Student: The target is a cyclophilin-like domain-containing protein from Thalassospira marina.

Target sequence: MGATVMKVSLLFDDDSVQFALPDNPTARDLLALVPFDVHITDFGQREAIGFLPRPLAVSGPLTKDLSIGDLAYFPKGPYLSVFHNDQRPIIPTSGAIIVGRAICGLKNLAFYDGVSATMMPAVISPKQPSNHRPFAEAV

Starting minibinder: MIEEIDKEVLKEAVELFLEYFKSGKKGREKLEKKIVKLFEENGLDDLFFVLVYIKAKGIFKIKKLLQ

Predicted structure:
């Protein structure tokens, strides 16, 4: 049994995106904030954005080195952004804190714009294959 | 609220986004460059960009409903 992997799920009606969270203060604060509802807005079929109900603890310097699958926290929103296309975001940015990495369901984001979703704690798993799964374990 | 003197920049940004939403793929690429340039020239940050995009998207949806 290795170290516990922190996880959250972003739940839409019948779909989800699951993220593994790095061990940093901002990601730990995100985990402490769940569950919460978030309104998801699509930006150019490149990223999904949702505003948080409160700021998260800020850790370390901001990075502009963002990639597909990153769950990024932008302190000025405060908002989260998930990059789900291989094009660069069109938003000029001063940088973000990476608070998660998508591990399954990333492509589901392409189908949601202007919807409410819920970010939830996920069942802690030592290791998971990348498979489609029912959400019975997300309790 | 952003400063009052930025209302002209805001109006231009909203108009560019409205045109962006009406445009096909090629038109959008050109408009994206104009929008980014407008924001960079005026020192506008990512939060302002996000808020203006959301505002313009809402206006566009209302215009479609009203025809």
């Amino acid at each position: 049994m290795g170290a516990t992997v922190m996880k959250v799920s972003l739940l839409f009606d019948d779909d989800s995106v699951q993220f593994a969270l790095p061990d940093n203060p901002t990601a730990r604060d995100l985990l402490a904030l769940v569950p919460f509802d978030v309104h998801i807005t699509d930006f150019g079929q490149r990223e999904a954005i949702g505003f948080l109900p409160r700021p998260l603890a800020v850790s370390g310097p901001l990075t502009k080195d963002l990639s597909i699958g990153d769950l990024a926290y932008f302190p000025k929103g405060p908002y989260l952004s998930v990059f789900h296309n291989d094009q660069r975001p069109i938003i000029p940015t001063s940088g973000a804190i990476i608070v998660g990495r998508a591990i399954c369901g990333l492509k589901n984001l392409a189908f949601y714009d202007g919807v409410s979703a819920t970010m939830m704690p996920a069942v802690i798993s030592p290791k998971q294959p990348s498979n489609h799964r029912p959400f019975a374990e997300a309790v | 609220m952003i400063e009052e003197i930025d209302k002209e920049v805001l109006k231009e940004a909203v108009e560019l986004f409205l045109e962006y939403f009406k445009s096909g793929k090629k038109g959008r690429e050109k408009l994206e460059k104009k929008i980014v340039k407008l924001f960079e020239e005026n020192g506008l940050d990512d939060l302002f960009f996000v808020l203006v995009y959301i505002k313009a998207k809402g206006i566009f949806k209302i215009k479609k409903l009203l025809q």

Tutor: All structures and binding outcomes here are computed predictions, and none is measured.

Student: The first candidate is E32F+L47V. Binder Glu32 pairs with target Arg46 and touches Ile90, while binder Leu47 rests on target Phe51 and Lys76. Is predicted binding increased, decreased or unchanged?

Tutor: Increased, so this becomes the parent sequence. Phe32 meets target Pro89 and Ile91, and Val47 meets target Phe74, Lys76 and Tyr79. Covering nonpolar surface may outweigh the lost salt bridge, though neither swap can be credited alone.

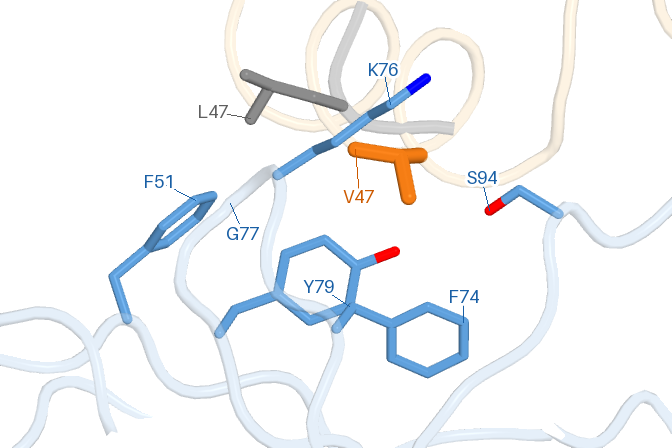
L47V near target Phe74, Lys76 and Tyr79, with the old side chain gray, the new one orange and target residues blue. Each close-up shows one of several predicted models, with close polar atoms joined by dashes; the discussion ignores those that don't recur across predictions.

Student: In the binder's third helix, Asp46 lies along target Ile91 to Ser94, making hydrogen bonds, and Phe49 touches target Phe43 and Ile91. Is D46H+F49M predicted to make the binder stickier?

Tutor: Yes, much stickier, and both swaps carry forward. His46 hydrogen-bonds to target Glu47 and Tyr79 and reaches Phe74, while Met49 keeps target Phe43. Removing a negative charge near target Glu47 plausibly helps.

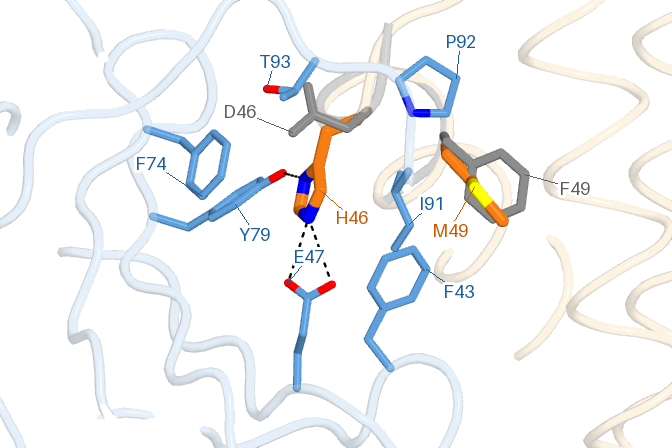
D46H+F49M with target Phe43, Glu47, Phe74 and Tyr79.

Student: Binder Leu44, in a loop, grazes target Pro92, and Met49 leans on target Phe43. Is L44F+M49E expected to keep, gain or lose binding?

Tutor: It is expected to lose a great deal, so the parent sequence stays. No reliable bound arrangement emerges. Placing a charge against target Phe43 is one possible cause.

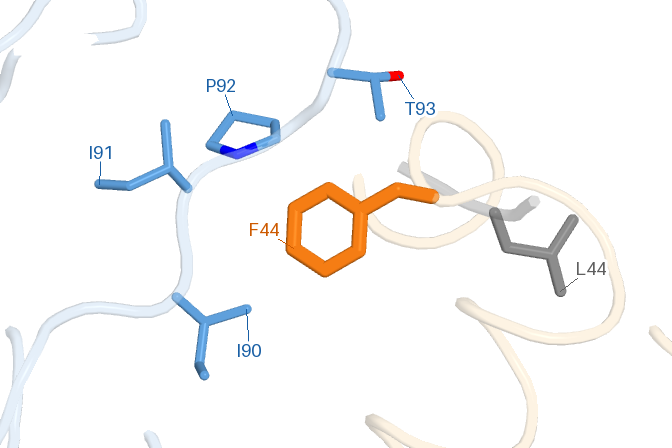
L44F beside target Ile90 to Thr93.

Student: Binder Phe32 now touches target Phe43, Gly44, Arg46 and Ile91, and His46 bonds to target Glu47 and Tyr79. Is predicted binding lower or higher after F32E+H46N?

Tutor: Lower. Glu32 offers only a salt bridge to target Arg46, and Asn46 keeps the bond to target Tyr79 but loses Glu47. Giving up the phenyl ring's packing may be the cost.

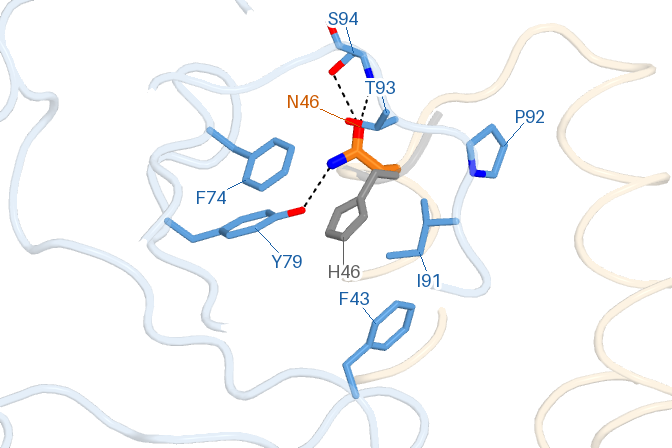
H46N among target Tyr79, Ile91, Thr93 and Ser94.

Student: Binder Glu29 pairs with target Arg46, and the binder's loop residue Asp45 touches target Thr93 and bonds to Ser94. Does E29I+D45E tighten or loosen the modelled complex?

Tutor: It loosens it greatly, leaving no trustworthy placement. Glutamate keeps the charge at 45, so length may matter there, but the lost Glu29 salt bridge could also contribute.

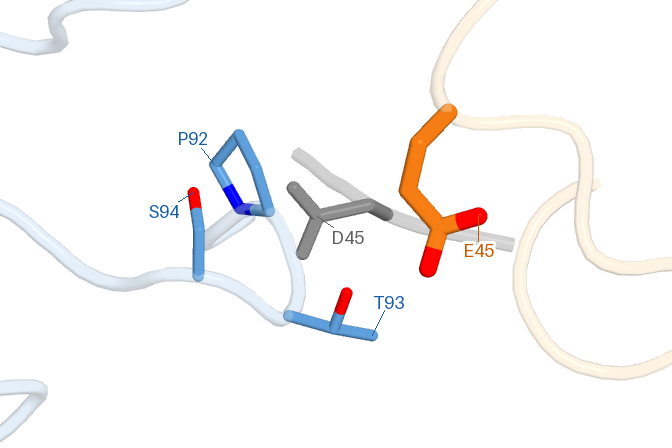
D45E near target Pro92, Thr93 and Ser94.

Student: Binder Leu44 skims target Pro92, and Lys57 forms a salt bridge with target Asp113. Does L44S+K57L reduce predicted affinity?

Tutor: Yes, sharply. The binder shifts, with Ser44 only brushing target Thr93 and Leu57 hardly reaching target Thr41. The salt bridge may help hold the third helix in place.

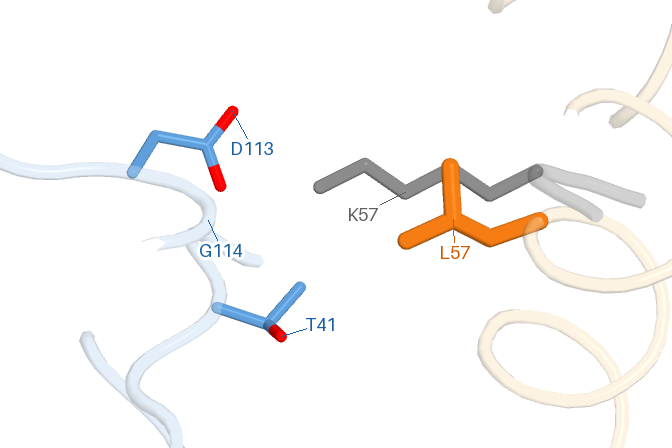
K57L with target Thr41 and Asp113.

Student: Binder His46 bonds to target Glu47 and Tyr79, and Leu51 touches the target's Phe51. How would you classify the predicted effect of H46N+L51M on binding?

Tutor: Increased, making this the parent sequence. Asn46 bonds to target Thr93, Met51 spans target Phe51 and Gly77, and binder Asp45 regains a salt bridge with target Lys76. H46N also appears in a losing candidate, so its partner swap seems to matter; flexible methionine may fit this patch better.

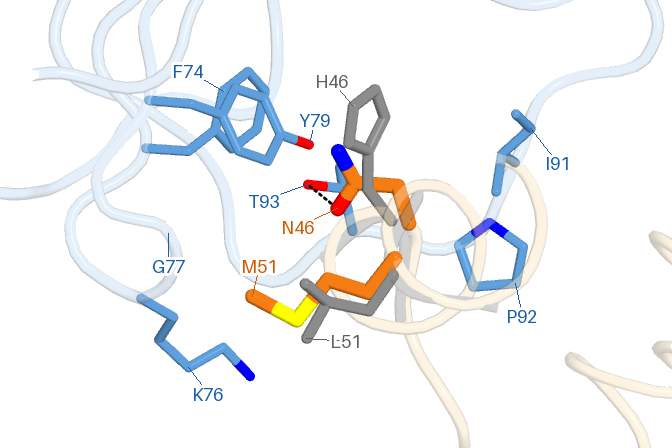
H46N+L51M with target Phe74, Gly77 and Thr93.

Student: In the binder's second helix, Phe32 covers target Phe43, Arg46, Pro89 and Ile91, and Lys33 touches Pro89 too. Is F32L+K33L likely to be stickier in the model?

Tutor: No, likely less sticky. Leu32 makes no lasting contact, and Leu33 scarcely meets target Pro89. Leucine may lack the reach and flat face of the ring.

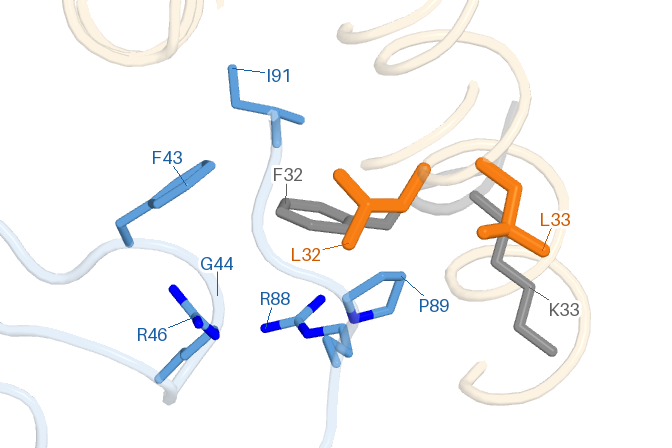
F32L+K33L facing target Phe43, Arg46, Pro89 and Ile91.

Student: Binder Lys33 and Glu40 rest on target Pro89 and Pro92, respectively. Should I expect K33W+E40W to keep, gain or lose binding?

Tutor: Expect a loss. The tryptophans touch those same prolines, while binder Asp45 loses its bond to target Ser94 and Met49 leaves target Ile91. Contacts are gained elsewhere, so the cause is unclear.

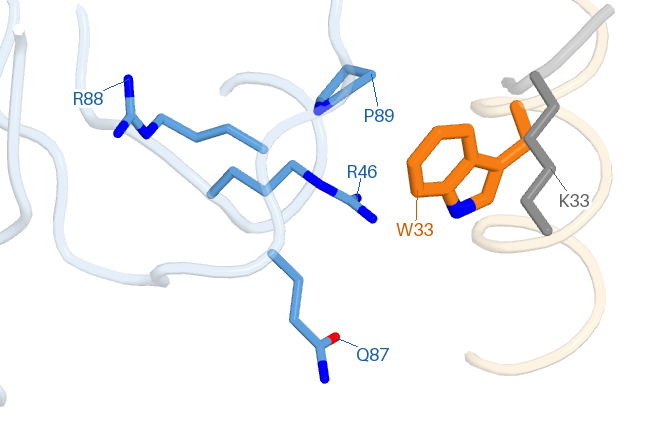
K33W near target Arg88 and Pro89.

Student: Tyr20, in the binder's first helix, just brushes target Gly44, while Asp45 holds target Lys76 and Ser94. Is computed binding lower or higher after Y20A+D45I?

Tutor: Far lower, with no dependable docking. Isoleucine can make neither of aspartate's side-chain links, and removing the tyrosine might also unsettle the binder's fold.

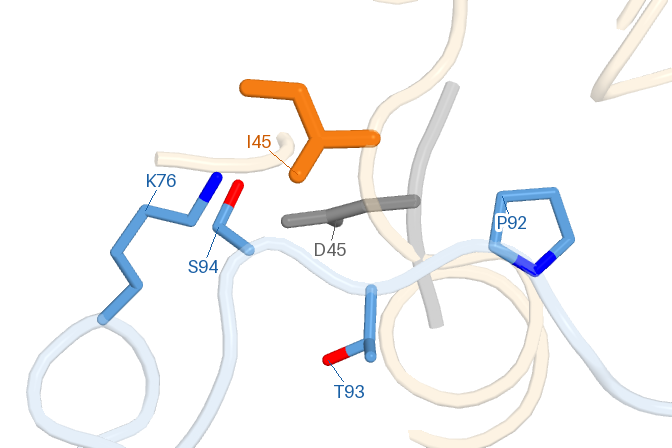
D45I laid onto the parent sequence's pose, near target Lys76 and Ser94.

Student: D45H+Y53R changes that same aspartate and binder Tyr53, which bonds to the backbone of target Asp42 and lies against Phe43. In the model, does the complex tighten or loosen?

Tutor: It loosens severely, and the binder's position becomes uncertain. Losing the charge opposite target Lys76, the ring against target Phe43, or both could explain it.

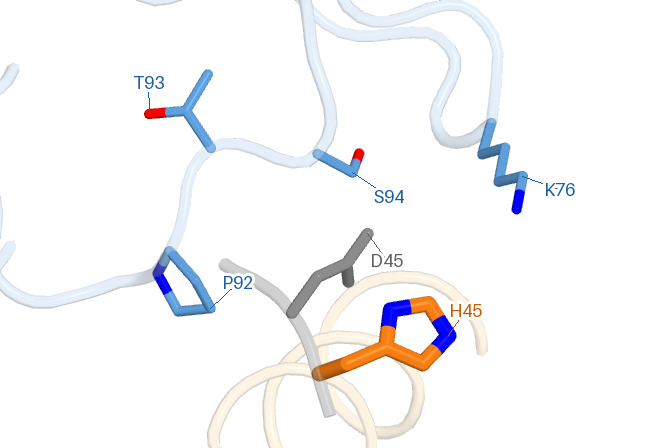
D45H beside target Lys76 and Ser94.

Student: Binder Phe32 sits in the patch around target Phe43 and Ile91, and Asn46 touches target Phe74 and Ile91 and bonds to Pro92 and Thr93. Does F32E+N46D reduce predicted affinity?

Tutor: Yes, it does. Glu32 touches only target Ile90. Asp46 bonds to target Thr93 and Ser94 but leaves Phe74 and Ile91. Two added acids probably suit these largely nonpolar patches poorly.

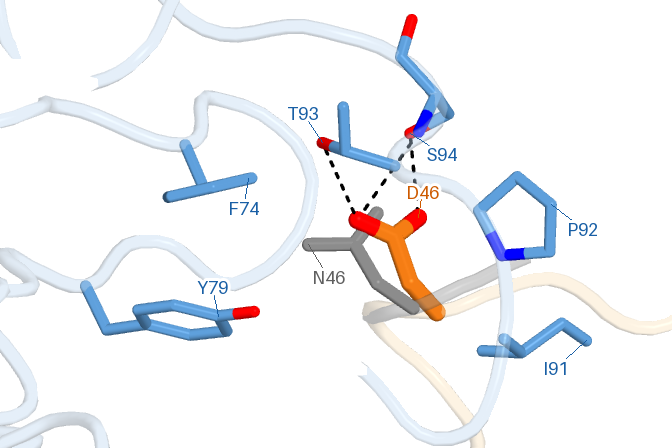
N46D with target Phe74, Thr93 and Ser94.

Student: Binder Asp45 links to target Lys76 and Ser94, whereas Phe48 has no persistent target contact. Does D45H+F48K leave predicted binding increased, decreased or unchanged?

Tutor: Greatly decreased, and the binder docks differently. His45 and Lys48 both bond to target Tyr79, and Lys48 pairs with target Glu47. These new contacts apparently cannot replace the old arrangement, which Phe48 may support from within the binder.

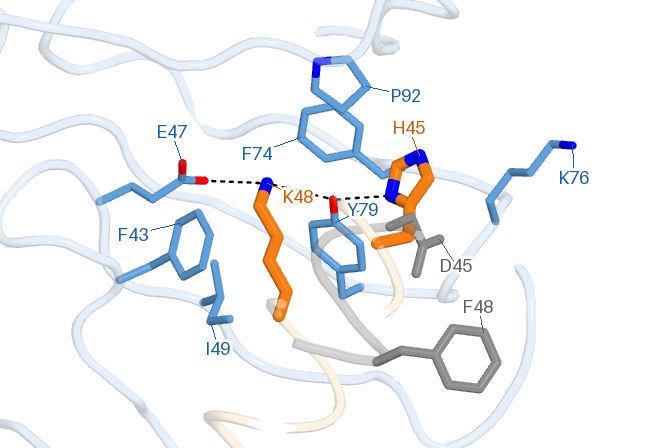
D45H+F48K near target Glu47 and Tyr79, with the old binder laid onto the new pose.

Student: Binder Asn46 touches target Phe74 and bonds to Thr93, and Val47 nestles against target Phe74, Lys76 and Tyr79. Is N46D+V47I predicted to be stickier?

Tutor: No, far less sticky. Asp46 bonds to target Thr93 and Ser94, Ile47 loses target Tyr79, and binder Asp45 loses both target Lys76 and Ser94. The neighbouring aspartates may compete for that serine.

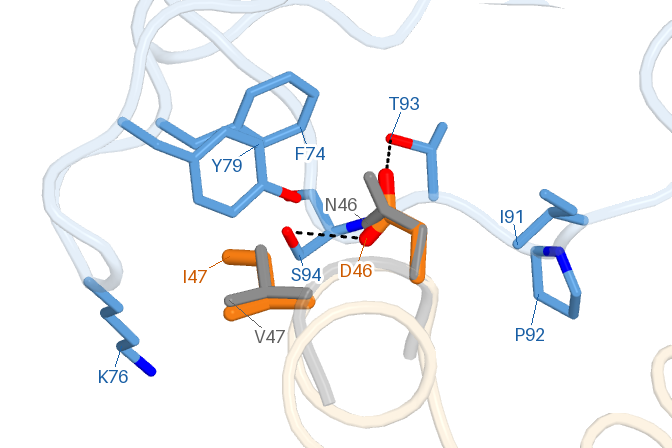
N46D+V47I among target Lys76, Tyr79, Thr93 and Ser94.

Student: Binder Met1 has no regular partner on the target, and Val50 contacts target Phe43, Ile49 and Tyr79. Is M1W+V50L expected to keep, gain or lose binding?

Tutor: It is expected to lose binding. Trp1 finds no partner either. Leu50 adds target Phe51, but binder Val47 loses target Phe74 and Met51 loses target Gly77, suggesting that the extra bulk displaces its neighbours.

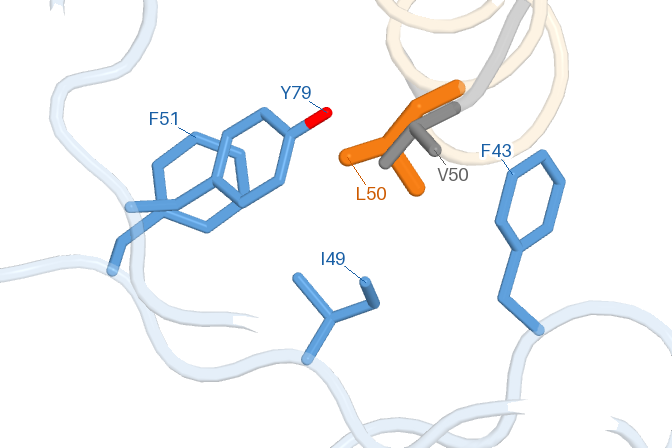
V50L against target Phe43, Ile49, Phe51 and Tyr79.

Student: Binder Tyr20 grazes target Gly44, and Val47 fits against target Phe74, Lys76 and Tyr79. Is modelled binding lower or higher after Y20N+V47M?

Tutor: Much lower, without a credible bound structure. Methionine may be too long for valine's niche, although losing Tyr20 is again an alternative explanation.

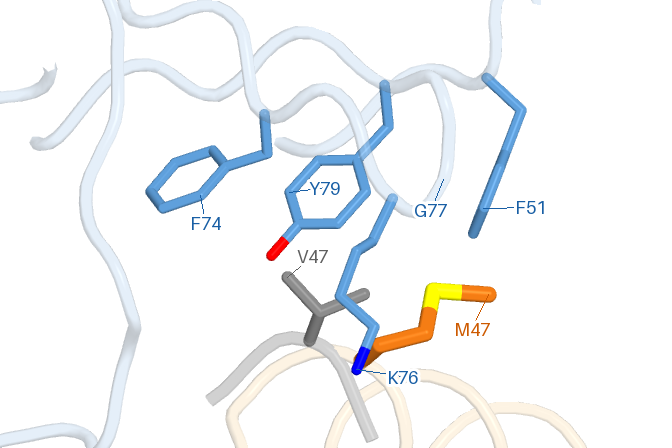
V47M near target Phe74, Lys76 and Tyr79.

Student: Binder Phe32 bridges target Phe43, Arg46, Pro89 and Ile91, and Ile54 touches target Phe51. Does F32H+I54A tighten or loosen the computed complex?

Tutor: It loosens it drastically, and no contacts can be read with confidence. A smaller, polar ring and a short alanine probably weaken two nonpolar patches at once.

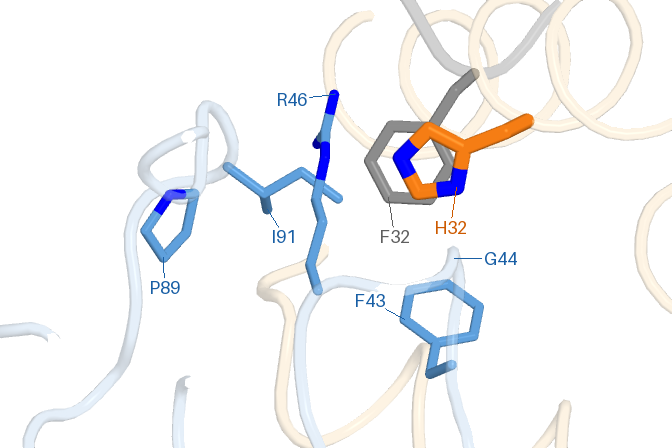
F32H with target Phe43, Arg46, Pro89 and Ile91.

Student: F32Y+E40A alters that same phenylalanine and binder Glu40, which lies on target Pro92. Does it reduce predicted affinity?

Tutor: Yes, it reduces it. Ala40 still meets target Pro92, while Tyr32 touches target Phe43, Gly44 and Arg46 but no longer Pro89 or Ile91. The hydroxyl may steer the ring away from that nonpolar loop.

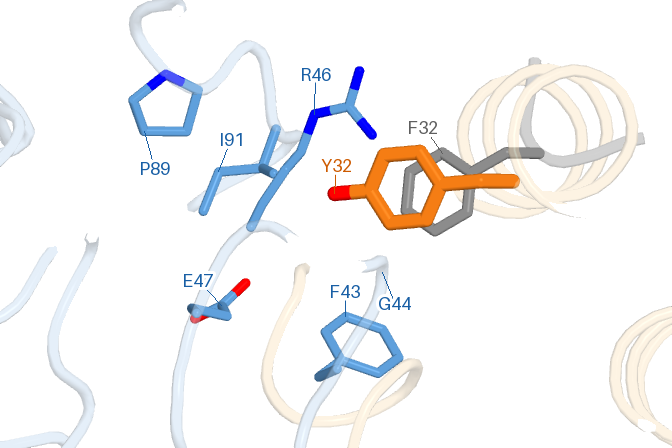
F32Y near target Phe43, Gly44, Arg46 and Pro89.

Student: Binder Asp45 engages target Lys76 and Ser94, and Asn46 bonds to target Pro92 and Thr93. How would you classify predicted binding after D45F+N46M?

Tutor: Greatly decreased, with no convincing placement. Nonpolar side chains cannot supply the same salt bridge and hydrogen bonds, which likely explains the drop.

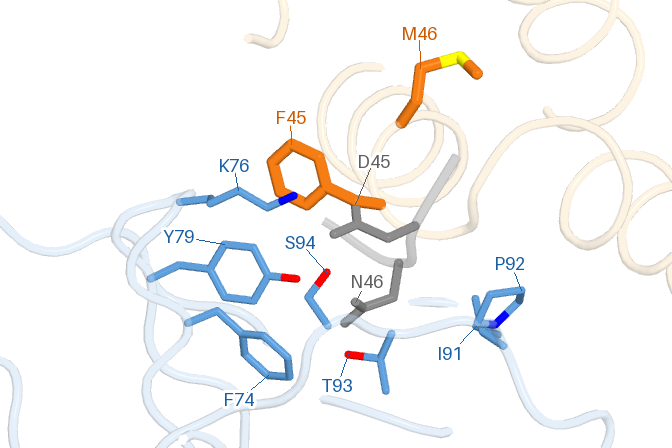
D45F+N46M laid onto the parent sequence's pose, near target Lys76, Thr93 and Ser94.

Student: Which design is best overall?

Tutor: The one carrying E32F+D46N+L47V+F49M+L51M. It is predicted to bind far better than the start, with a confidently modelled interface.

Its sequence: MIEEIDKEVLKEAVELFLEYFKSGKKGREKLFKKIVKLFEENGLDNVFMVMVYIKAKGIFKIKKLLQ

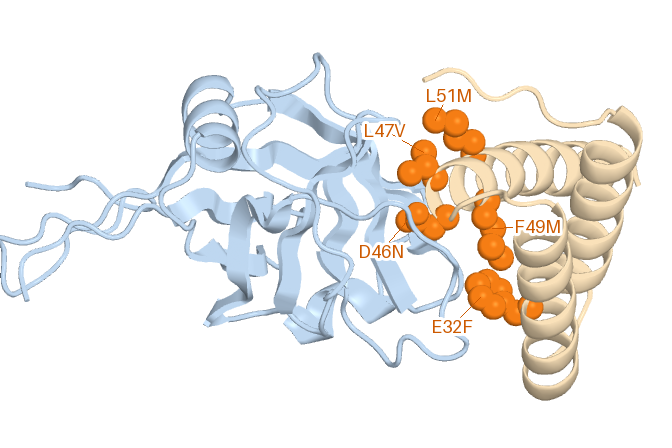
The whole final complex, with the target pale blue, the binder pale orange and side chains that differ from the start as orange spheres.

Student: What does this target want from a binder?

Tutor: The swaps all come in pairs, so lessons about single positions are inferences. The predictions favor a closely fitted nonpolar face on the binder's third helix: compact valines at 47 and 50 around target Tyr79, Met49 and Tyr53 against target Phe43, and Met51 and Ile54 against target Phe51. From the second helix, they favor phenylalanine at 32, reaching from target Phe43 to Pro89 and Ile91.

Around that face, they favor specific polar links: binder Asp45 to target Lys76 and Ser94, a neutral Asn46 to target Thr93, and Lys57 to target Asp113. Histidine also serves at 46.

They disfavor acids at binder positions 32, 46 and 49, larger side chains at 47 and 50, and substitutes for Phe32. Every candidate that replaces Asp45 fares far worse. Binder Tyr20, Leu44 and Phe48 also look best left alone, even though they have little contact with the target.